Reading the interface of a minibinder for a Bet v I/major latex protein

The starting design is a helical minibinder of 81 residues, modelled against a Bet v I/major latex protein domain-containing protein from fabids.

Target sequence: METEIEIKAAADKYYSIFKTTAHHVPTATPDIIQGVEVNEGDWKTHGSIKVWNYTVEGNAEVFKEKVGLDDANRAATLVGIEGDPMKYYKIFKATYQAIPKSNGSLAKLTIVYEKLREDVPPPIKYLNMMVSITKDIQ

Starting binder sequence: SREERVYRRQLRLWREFLREAARRGITDFTYAELYRAGREIMAEVAEEFGVEDPDEAFSEFMRRVRRGARTPRALVRAILR

Predicted starting complex, target first:
Amino acid sequence: METEIEIKAAADKYYSIFKTTAHHVPTATPDIIQGVEVNEGDWKTHGSIKVWNYTVEGNAEVFKEKVGLDDANRAATLVGIEGDPMKYYKIFKATYQAIPKSNGSLAKLTIVYEKLREDVPPPIKYLNMMVSITKDIQ
Amino acid sequence: SREERVYRRQLRLWREFLREAARRGITDFTYAELYRAGREIMAEVAEEFGVEDPDEAFSEFMRRVRRGARTPRALVRAILR
């Protein structure tokens, strides 16, 4: 599932937040993302493992992910390893992509997922959270 | 090391914050309240020790102190331990 929103930041600036400076995200959107930590690697290495502490629909959650960085497409994919979304999804991959425009850029937000059970709803709350994060950090 | 002094100072000040809150009858916290207090303290600690990136220092502190804590209550216990 995916959505797009227009943002004021240049594509490289938006992408760099996820590529190199994820530790500033909690300062920019503290009501949604409370913390992020590097478990393996560092802030700017493809394949680094990070743990995110956040609030969604009033619930405190945790998400451990391995980041895939695609510099050519300015896309960061957070590949779920462990945490609250993995209780419901066998596969959960969240992509933040910046597409250049003449003024600002277009943020393309994608979740690739596979439900653990048929009664699991699509991850709309997480896509909405990604939109809100993007609006706050732009 | 400077990192170890930062860790100990952050921990001491956060414990003092929690003790002062308790004296005022405040013992339940949201994640947002705890992390905000922690970041405010780290901003002061970073200035004291000449740390260039307080957000990075706070993330490293949290990685060490939070280990295993998945709730605000568990985080308070981890800080006070």

The binder's second helix lays Tyr31, Tyr35 and Arg39 around target Gln34. Its Asp53 and Asp55 meet the target helix bearing His23, His24 and Thr27, while its third helix follows the strand containing target Val36 and Glu37. All structures and effects here are computed, with outcomes judged by interface scores instead of experiments. Each mutant alters the working design, the best binder so far.

What happens with Arg63His and Arg67Lys, where Arg63 rests against target Glu37 and Arg67 has no steady partner? The mutant is far inferior by the score. It has no reliable modelled pose, so contacts cannot show which mutation matters.

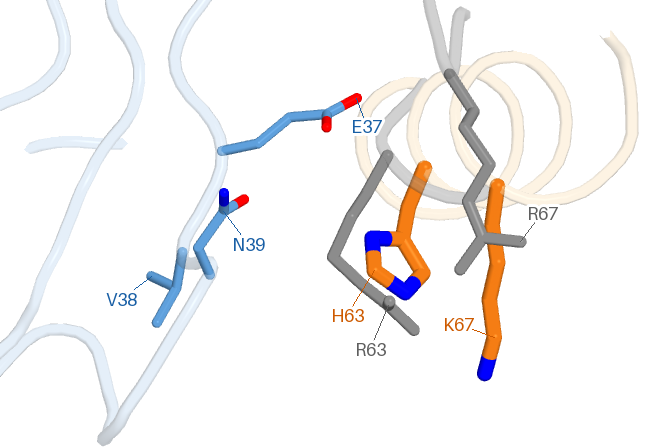
Arg63His and Arg67Lys near target Glu37, Val38 and Asn39, with old side chains gray, new ones orange and target residues blue. These views use one predicted model apiece and draw its polar contacts as dashes; the text counts only contacts that most of the models share.

How do Tyr7Phe and Tyr31Gln fare, given that Tyr7 makes no lasting contact and Tyr31 lies against target Gln34, Asn53 and Ala60? The pair is predicted to be very helpful and gives the new working design. Gln31 hydrogen-bonds to target Gln34 and the Tyr54 backbone, and binder Ala32 now meets Gln34. A flexible amide plausibly suits these polar groups better than a ring, although Phe7 could contribute indirectly.

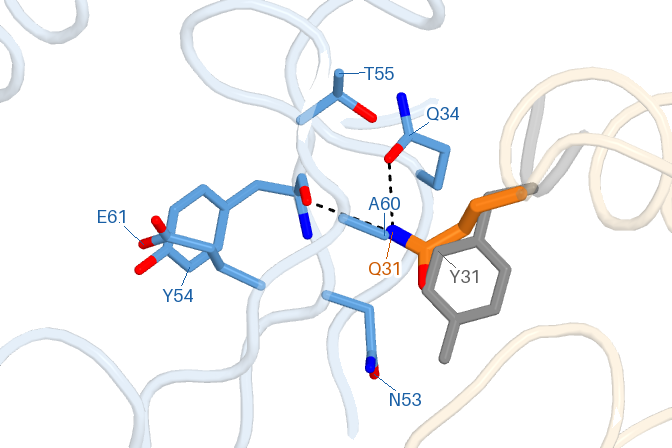
Tyr31Gln beside target Gln34, Asn53, Tyr54 and Ala60.

Consider Tyr35Met, Glu56Asn, Met62Leu and Arg63Ile: what follows when Tyr35 covers target Gln34 and Gly35, Met62 contacts Glu37, and the other two only graze the target? The combination is computed to be highly unfavorable. No dependable pose emerges, and the four effects cannot be separated.

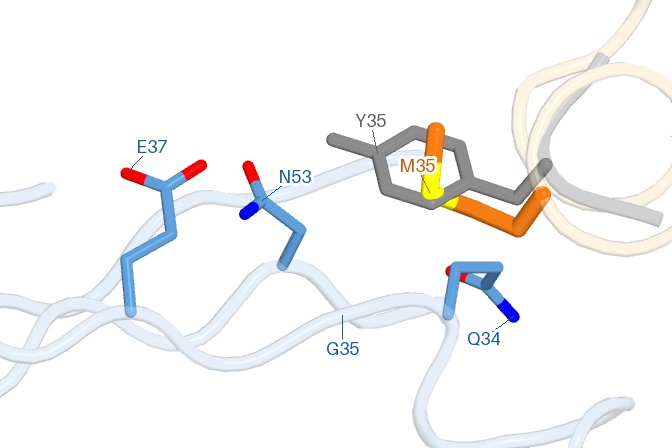
Tyr35Met with target Gln34, Gly35, Glu37 and Asn53.

What of Arg2Glu, Phe7Tyr, Trp14Phe and Gln31Leu, among which only Gln31 steadily engages the target, at Gln34, Tyr54 and Ala60? By the score, this mutant is much inferior, and its placement is uncertain. Leucine cannot make glutamine's hydrogen bonds, though the first-helix mutations might also disturb the fold.

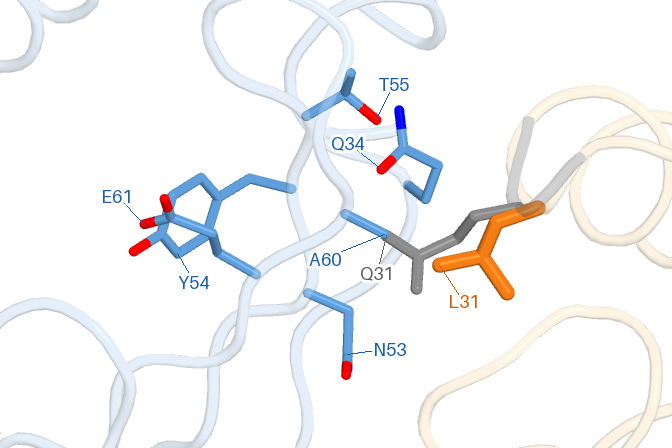
Gln31Leu with target Gln34, Tyr54 and Ala60.

Glu56 brushes target His23 and Trp43, and Arg70 now forms a salt bridge with target Glu82, so what do Glu56Pro and Arg70Ile do? They are predicted to be very harmful. Pro56 settles against target His23, but Ile70 only skims target Val62, and binder Asp53 and Arg66 lose hydrogen bonds. The missing salt bridge may be costly, and proline may distort the third helix.

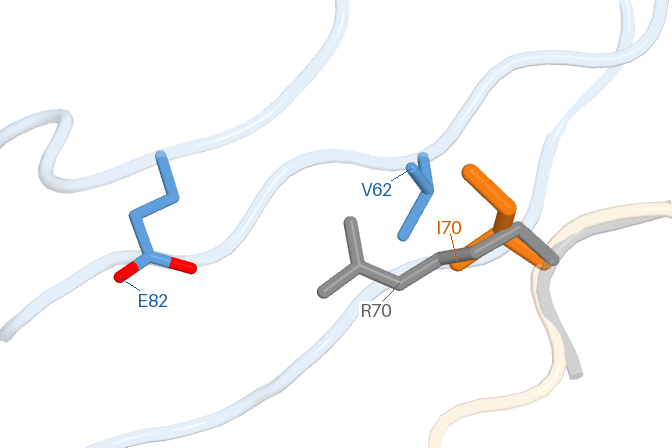
Arg70Ile near target Val62 and Glu82.

What results from Tyr35Leu, Asp53Glu, Asp55Ser and Arg63Ala? Tyr35 covers target Gln34 and Gly35, Asp53 hydrogen-bonds to His23, Asp55 bonds to His24 and Thr27, and Arg63 grazes Glu37 and Val38. The set is computed to be strongly unfavorable and yields no trustworthy pose. Changing the reach of one carboxylate and removing the other could undo their hydrogen bonds.

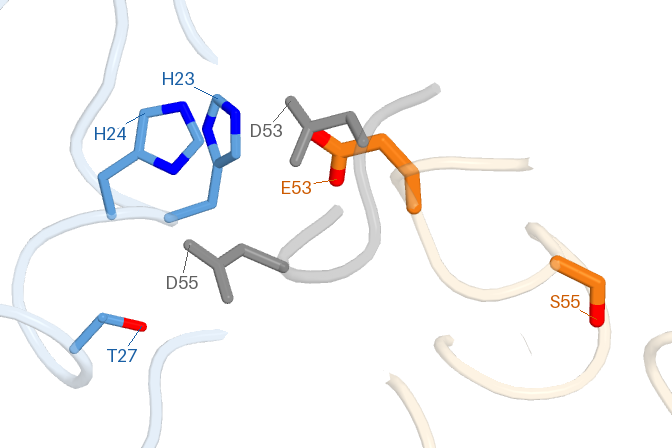
Asp55Ser and Asp53Glu laid onto the earlier pose, beside target His23, His24 and Thr27.

With Tyr35 on target Gln34 and Gly35, and Arg63 just reaching Glu37 and Val38, how do Tyr35Phe and Arg63His perform? The score rates them far inferior. Phe35 keeps the packing and adds target Asn53, while His63 hydrogen-bonds to target Asn39. These contacts do not explain the decline, though the lost tyrosine hydroxyl is a possible cause.

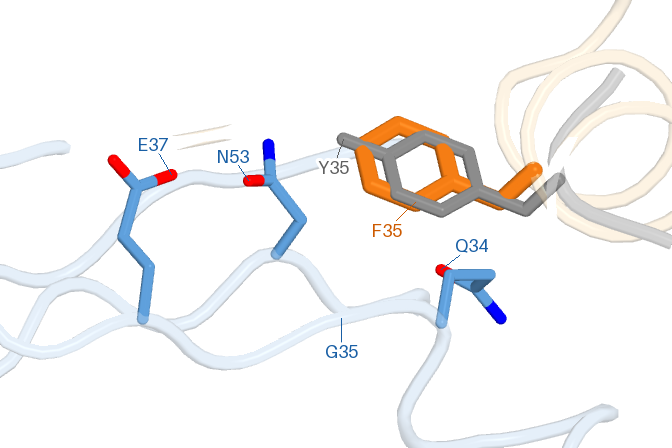
Tyr35Phe with target Gln34, Gly35 and Asn53.

What is the effect of Asp53Tyr and Ser59Tyr, when Asp53 bonds to target His23, and Ser59 bonds to the target's Val36 backbone beside Trp43? Considerable harm is predicted. Tyr53 finds no steady partner. Tyr59 reaches the target's His23 backbone, Pro26 and Gly35, but binder Asp55 and Arg39 lose contacts, suggesting that the ring crowds its neighbours.

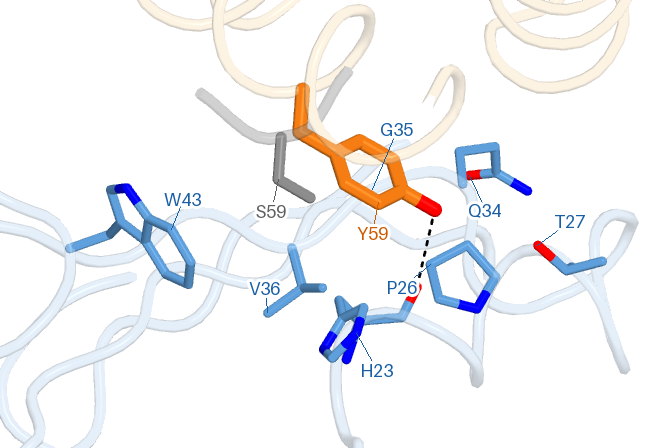
Ser59Tyr among target His23, Pro26, Gly35, Val36 and Trp43.

How do Gln31Leu, Val51Ile, Glu52Asp and Arg63Ser compare? Gln31 bonds to target Gln34 and Tyr54, Arg63 skims Glu37 and Val38, and the two loop residues lack steady contacts. The computed result is very unfavorable. Ser63 meets target Glu37, but Leu31 scarcely reaches Gln34 and Ala60, and binder Ala32 leaves Gln34. The missing amide is a likely contributor.

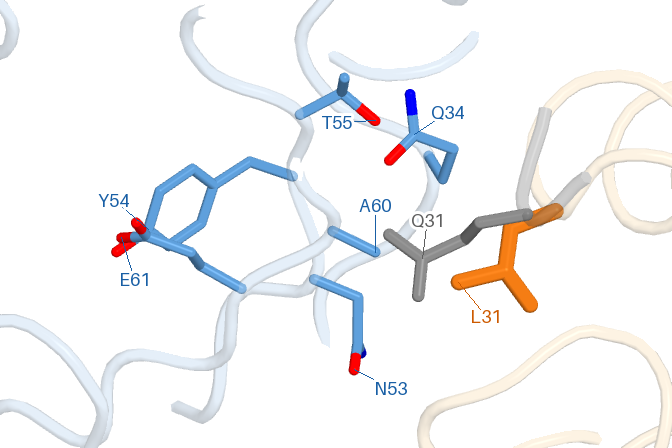
Gln31Leu near target Gln34, Tyr54 and Ala60.

Suppose Gln31Leu, Val51Ile and Arg63Ser come instead with Phe17Tyr, at a position without steady target contact: what then? This mutant is also far inferior by the score. Leu31 lies against target Gln34 without hydrogen bonds, and binder Arg66 trades its bond to target Asn53 for simple packing. Nonpolar contact seems a poor substitute here.

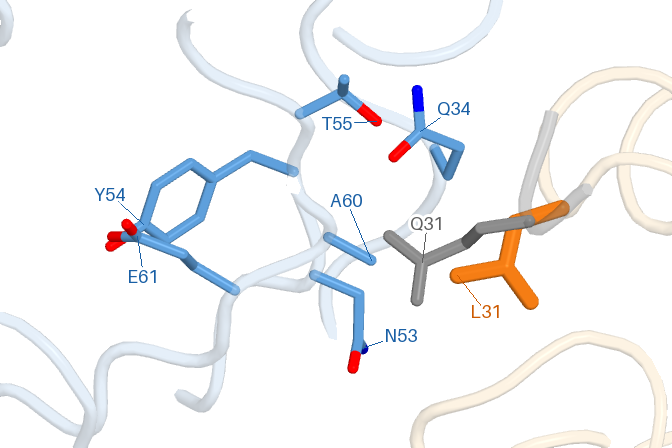
Gln31Leu alongside target Gln34, Asn53 and Tyr54.

Both Gln31 and Ala32 contact target Gln34, so what comes of Gln31Thr and Ala32His? They are predicted to be severely harmful, leaving no credible pose. Threonine may be too short to span target Gln34 and Tyr54, and histidine's rigid ring may fit poorly.

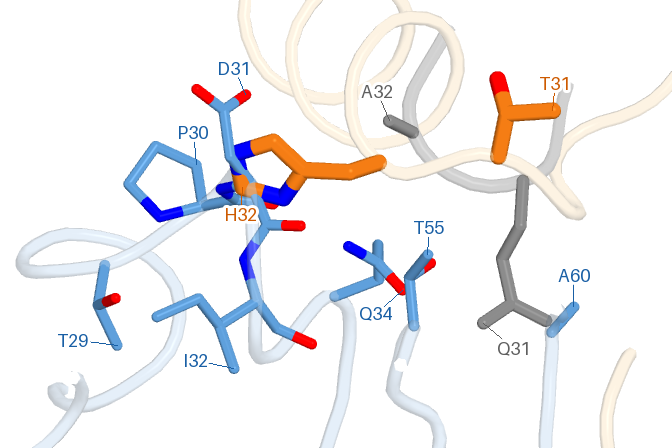
Gln31Thr and Ala32His laid onto the earlier pose, near target Asp31, Gln34 and Thr55.

What do Arg9Glu, Ala32Gln, Ala43Arg and Arg63His bring? Arg9 and Ala43 have no steady partners, Ala32 touches target Gln34, and Arg63 grazes Glu37 and Val38. The mutant is superior by the score and becomes the working design. Gln32 bonds to the target's Asp31 backbone and lies against Thr55, Arg43 bonds to target Thr27, and His63 meets target Glu37 and Asn39. Binder Tyr35 also gains a bond to target Asn53. Longer polar side chains probably extend the interface, but none earns sole credit. His63 is evidently tolerable in this setting.

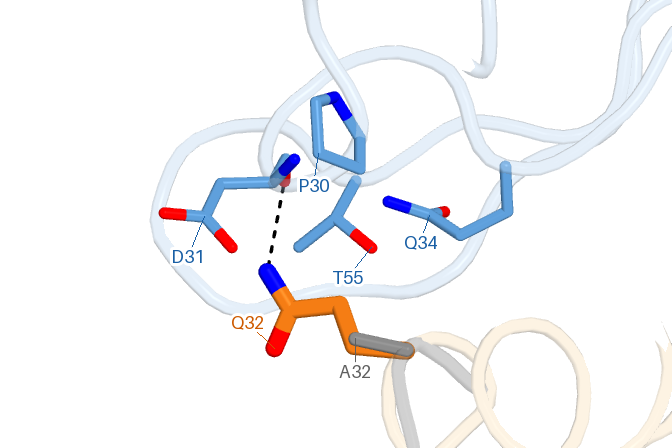
Ala32Gln beside target Pro30, Asp31, Gln34 and Thr55.

Starting from there, what do Asp53Tyr and Ser59Asn do to residues that bond to target His23 and the Val36 backbone, respectively? They are computed to be markedly unfavorable. Tyr53 again lacks a partner, Asn59 only brushes the target, and binder Gln31 and Tyr35 release target Asn53. Serine's small size may matter, but both of its replacements come with Asp53Tyr.

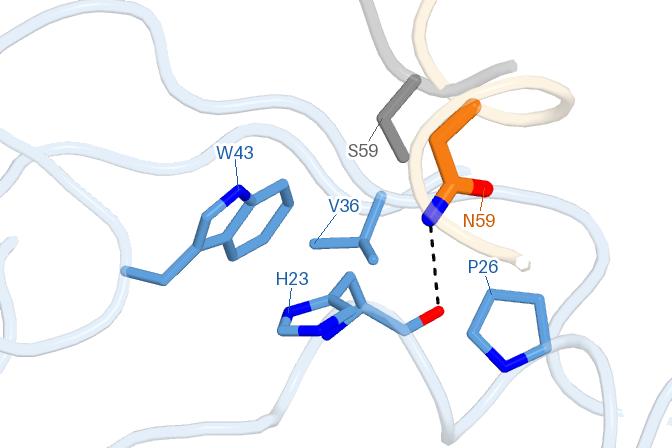
Ser59Asn near target His23, Val36 and Trp43.

His63 contacts target Glu37 and Asn39, while Arg66 forms a salt bridge with Glu37 and bonds to target Asn53, so how do His63Glu and Arg66Ile fare? The prediction is substantial harm. Glu63 bonds to target Asn39 and binder Arg70 pairs with Glu37, but Ile66 has no steady contact. Removing a positive charge and adding a negative one probably suits this acidic spot badly.

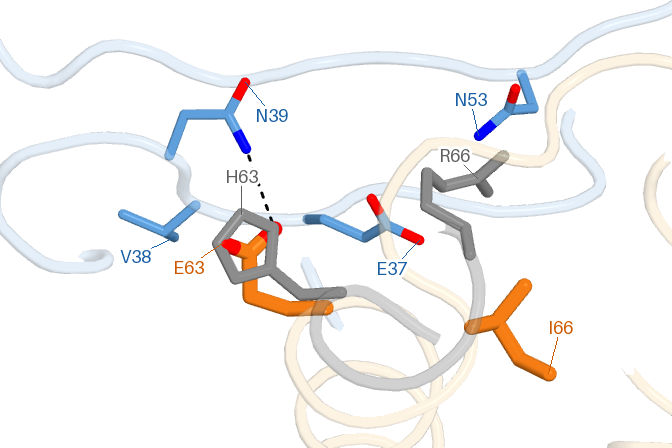
His63Glu and Arg66Ile with target Glu37, Asn39 and Asn53.

What follows from Trp14Phe, Gln31Leu, Gln32Ala and Glu52Asp, of which only the glutamines steadily engage the target, bonding to its Gln34, Tyr54 and Asp31? The mutant is greatly inferior by the score. Leu31 and Ala32 make only glancing contact, binder Tyr35 and Arg43 lose hydrogen bonds, and Arg70 approaches the like-charged target Lys87. Losing both amides plausibly loosens the second helix's hold.

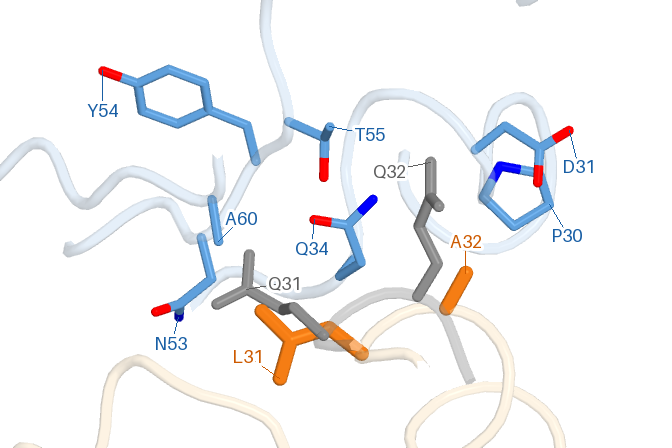
Gln31Leu and Gln32Ala near target Asp31, Gln34, Tyr54 and Thr55.

How do Gln32Met and Arg70Lys turn out, with Gln32 bonded to the target's Asp31 backbone and Arg70 paired with target Glu82? They are computed to be unfavorable. Met32 rests against target Asp31 and Thr55 without the hydrogen bond, Lys70 has no steady partner, and binder Arg43 loses target Thr27. Similar size or charge apparently does not preserve these polar contacts.

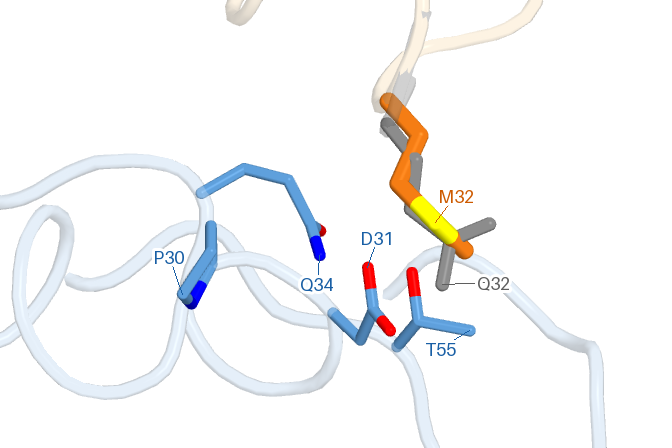
Gln32Met beside target Asp31, Gln34 and Thr55.

What about Gln32Leu, Arg39Gln, Ser59Ile and Arg70Asn? The first three residues bond to the target backbone at Asp31, Gln34 and Val36, respectively, and Arg70 pairs with Glu82. Together they are predicted to be highly harmful, and no reliable pose forms. Disturbing so many polar links at once is a plausible cause.

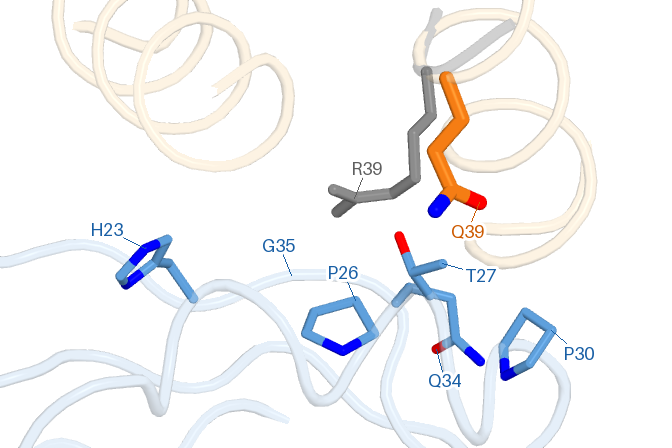
Arg39Gln laid onto the earlier pose, near target Pro26 and Gln34.

The best design overall carries Tyr7Phe, Arg9Glu, Tyr31Gln, Ala32Gln, Ala43Arg and Arg63His. It is far superior to the start by the score, and its interface is modelled with confidence.

Best binder sequence: SREERVFREQLRLWREFLREAARRGITDFTQQELYRAGREIMREVAEEFGVEDPDEAFSEFMHRVRRGARTPRALVRAILR

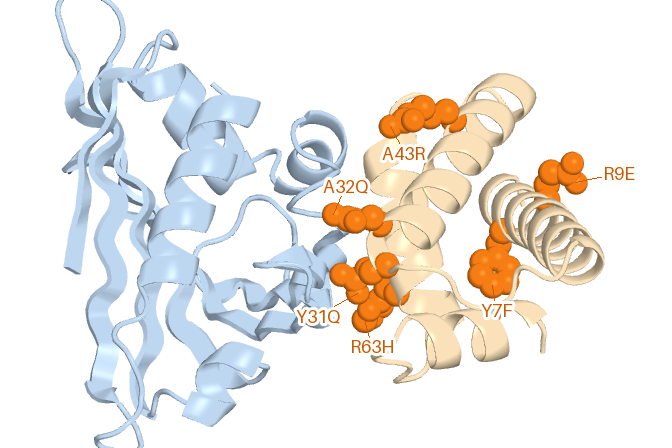
The whole final complex, with the target pale blue, the binder pale orange and side chains that differ from the start as orange spheres.

For this target, the predictions favor polar side chains of the right reach, though every mutant combines changes and single positions remain inferences. On the binder's second helix, they favor glutamines at 31 and 32 for the target's Gln34 and nearby backbone, tyrosine at 35 for target Asn53, and arginines at 39 and 43 for the target's Gln34 backbone and Thr27. Aspartates at binder positions 53 and 55 suit the target's histidine-bearing helix, and a small serine at 59 suits the target's Val36 backbone. Binder Met62 and His63 supply packing at target Glu37, while arginines at 66 and 70 complement target Glu37 and Glu82. The predictions argue against replacing these hydrogen-bonding residues with nonpolar ones, especially leucine at 31, against adding bulk at 53 and 59, and against giving up either salt bridge.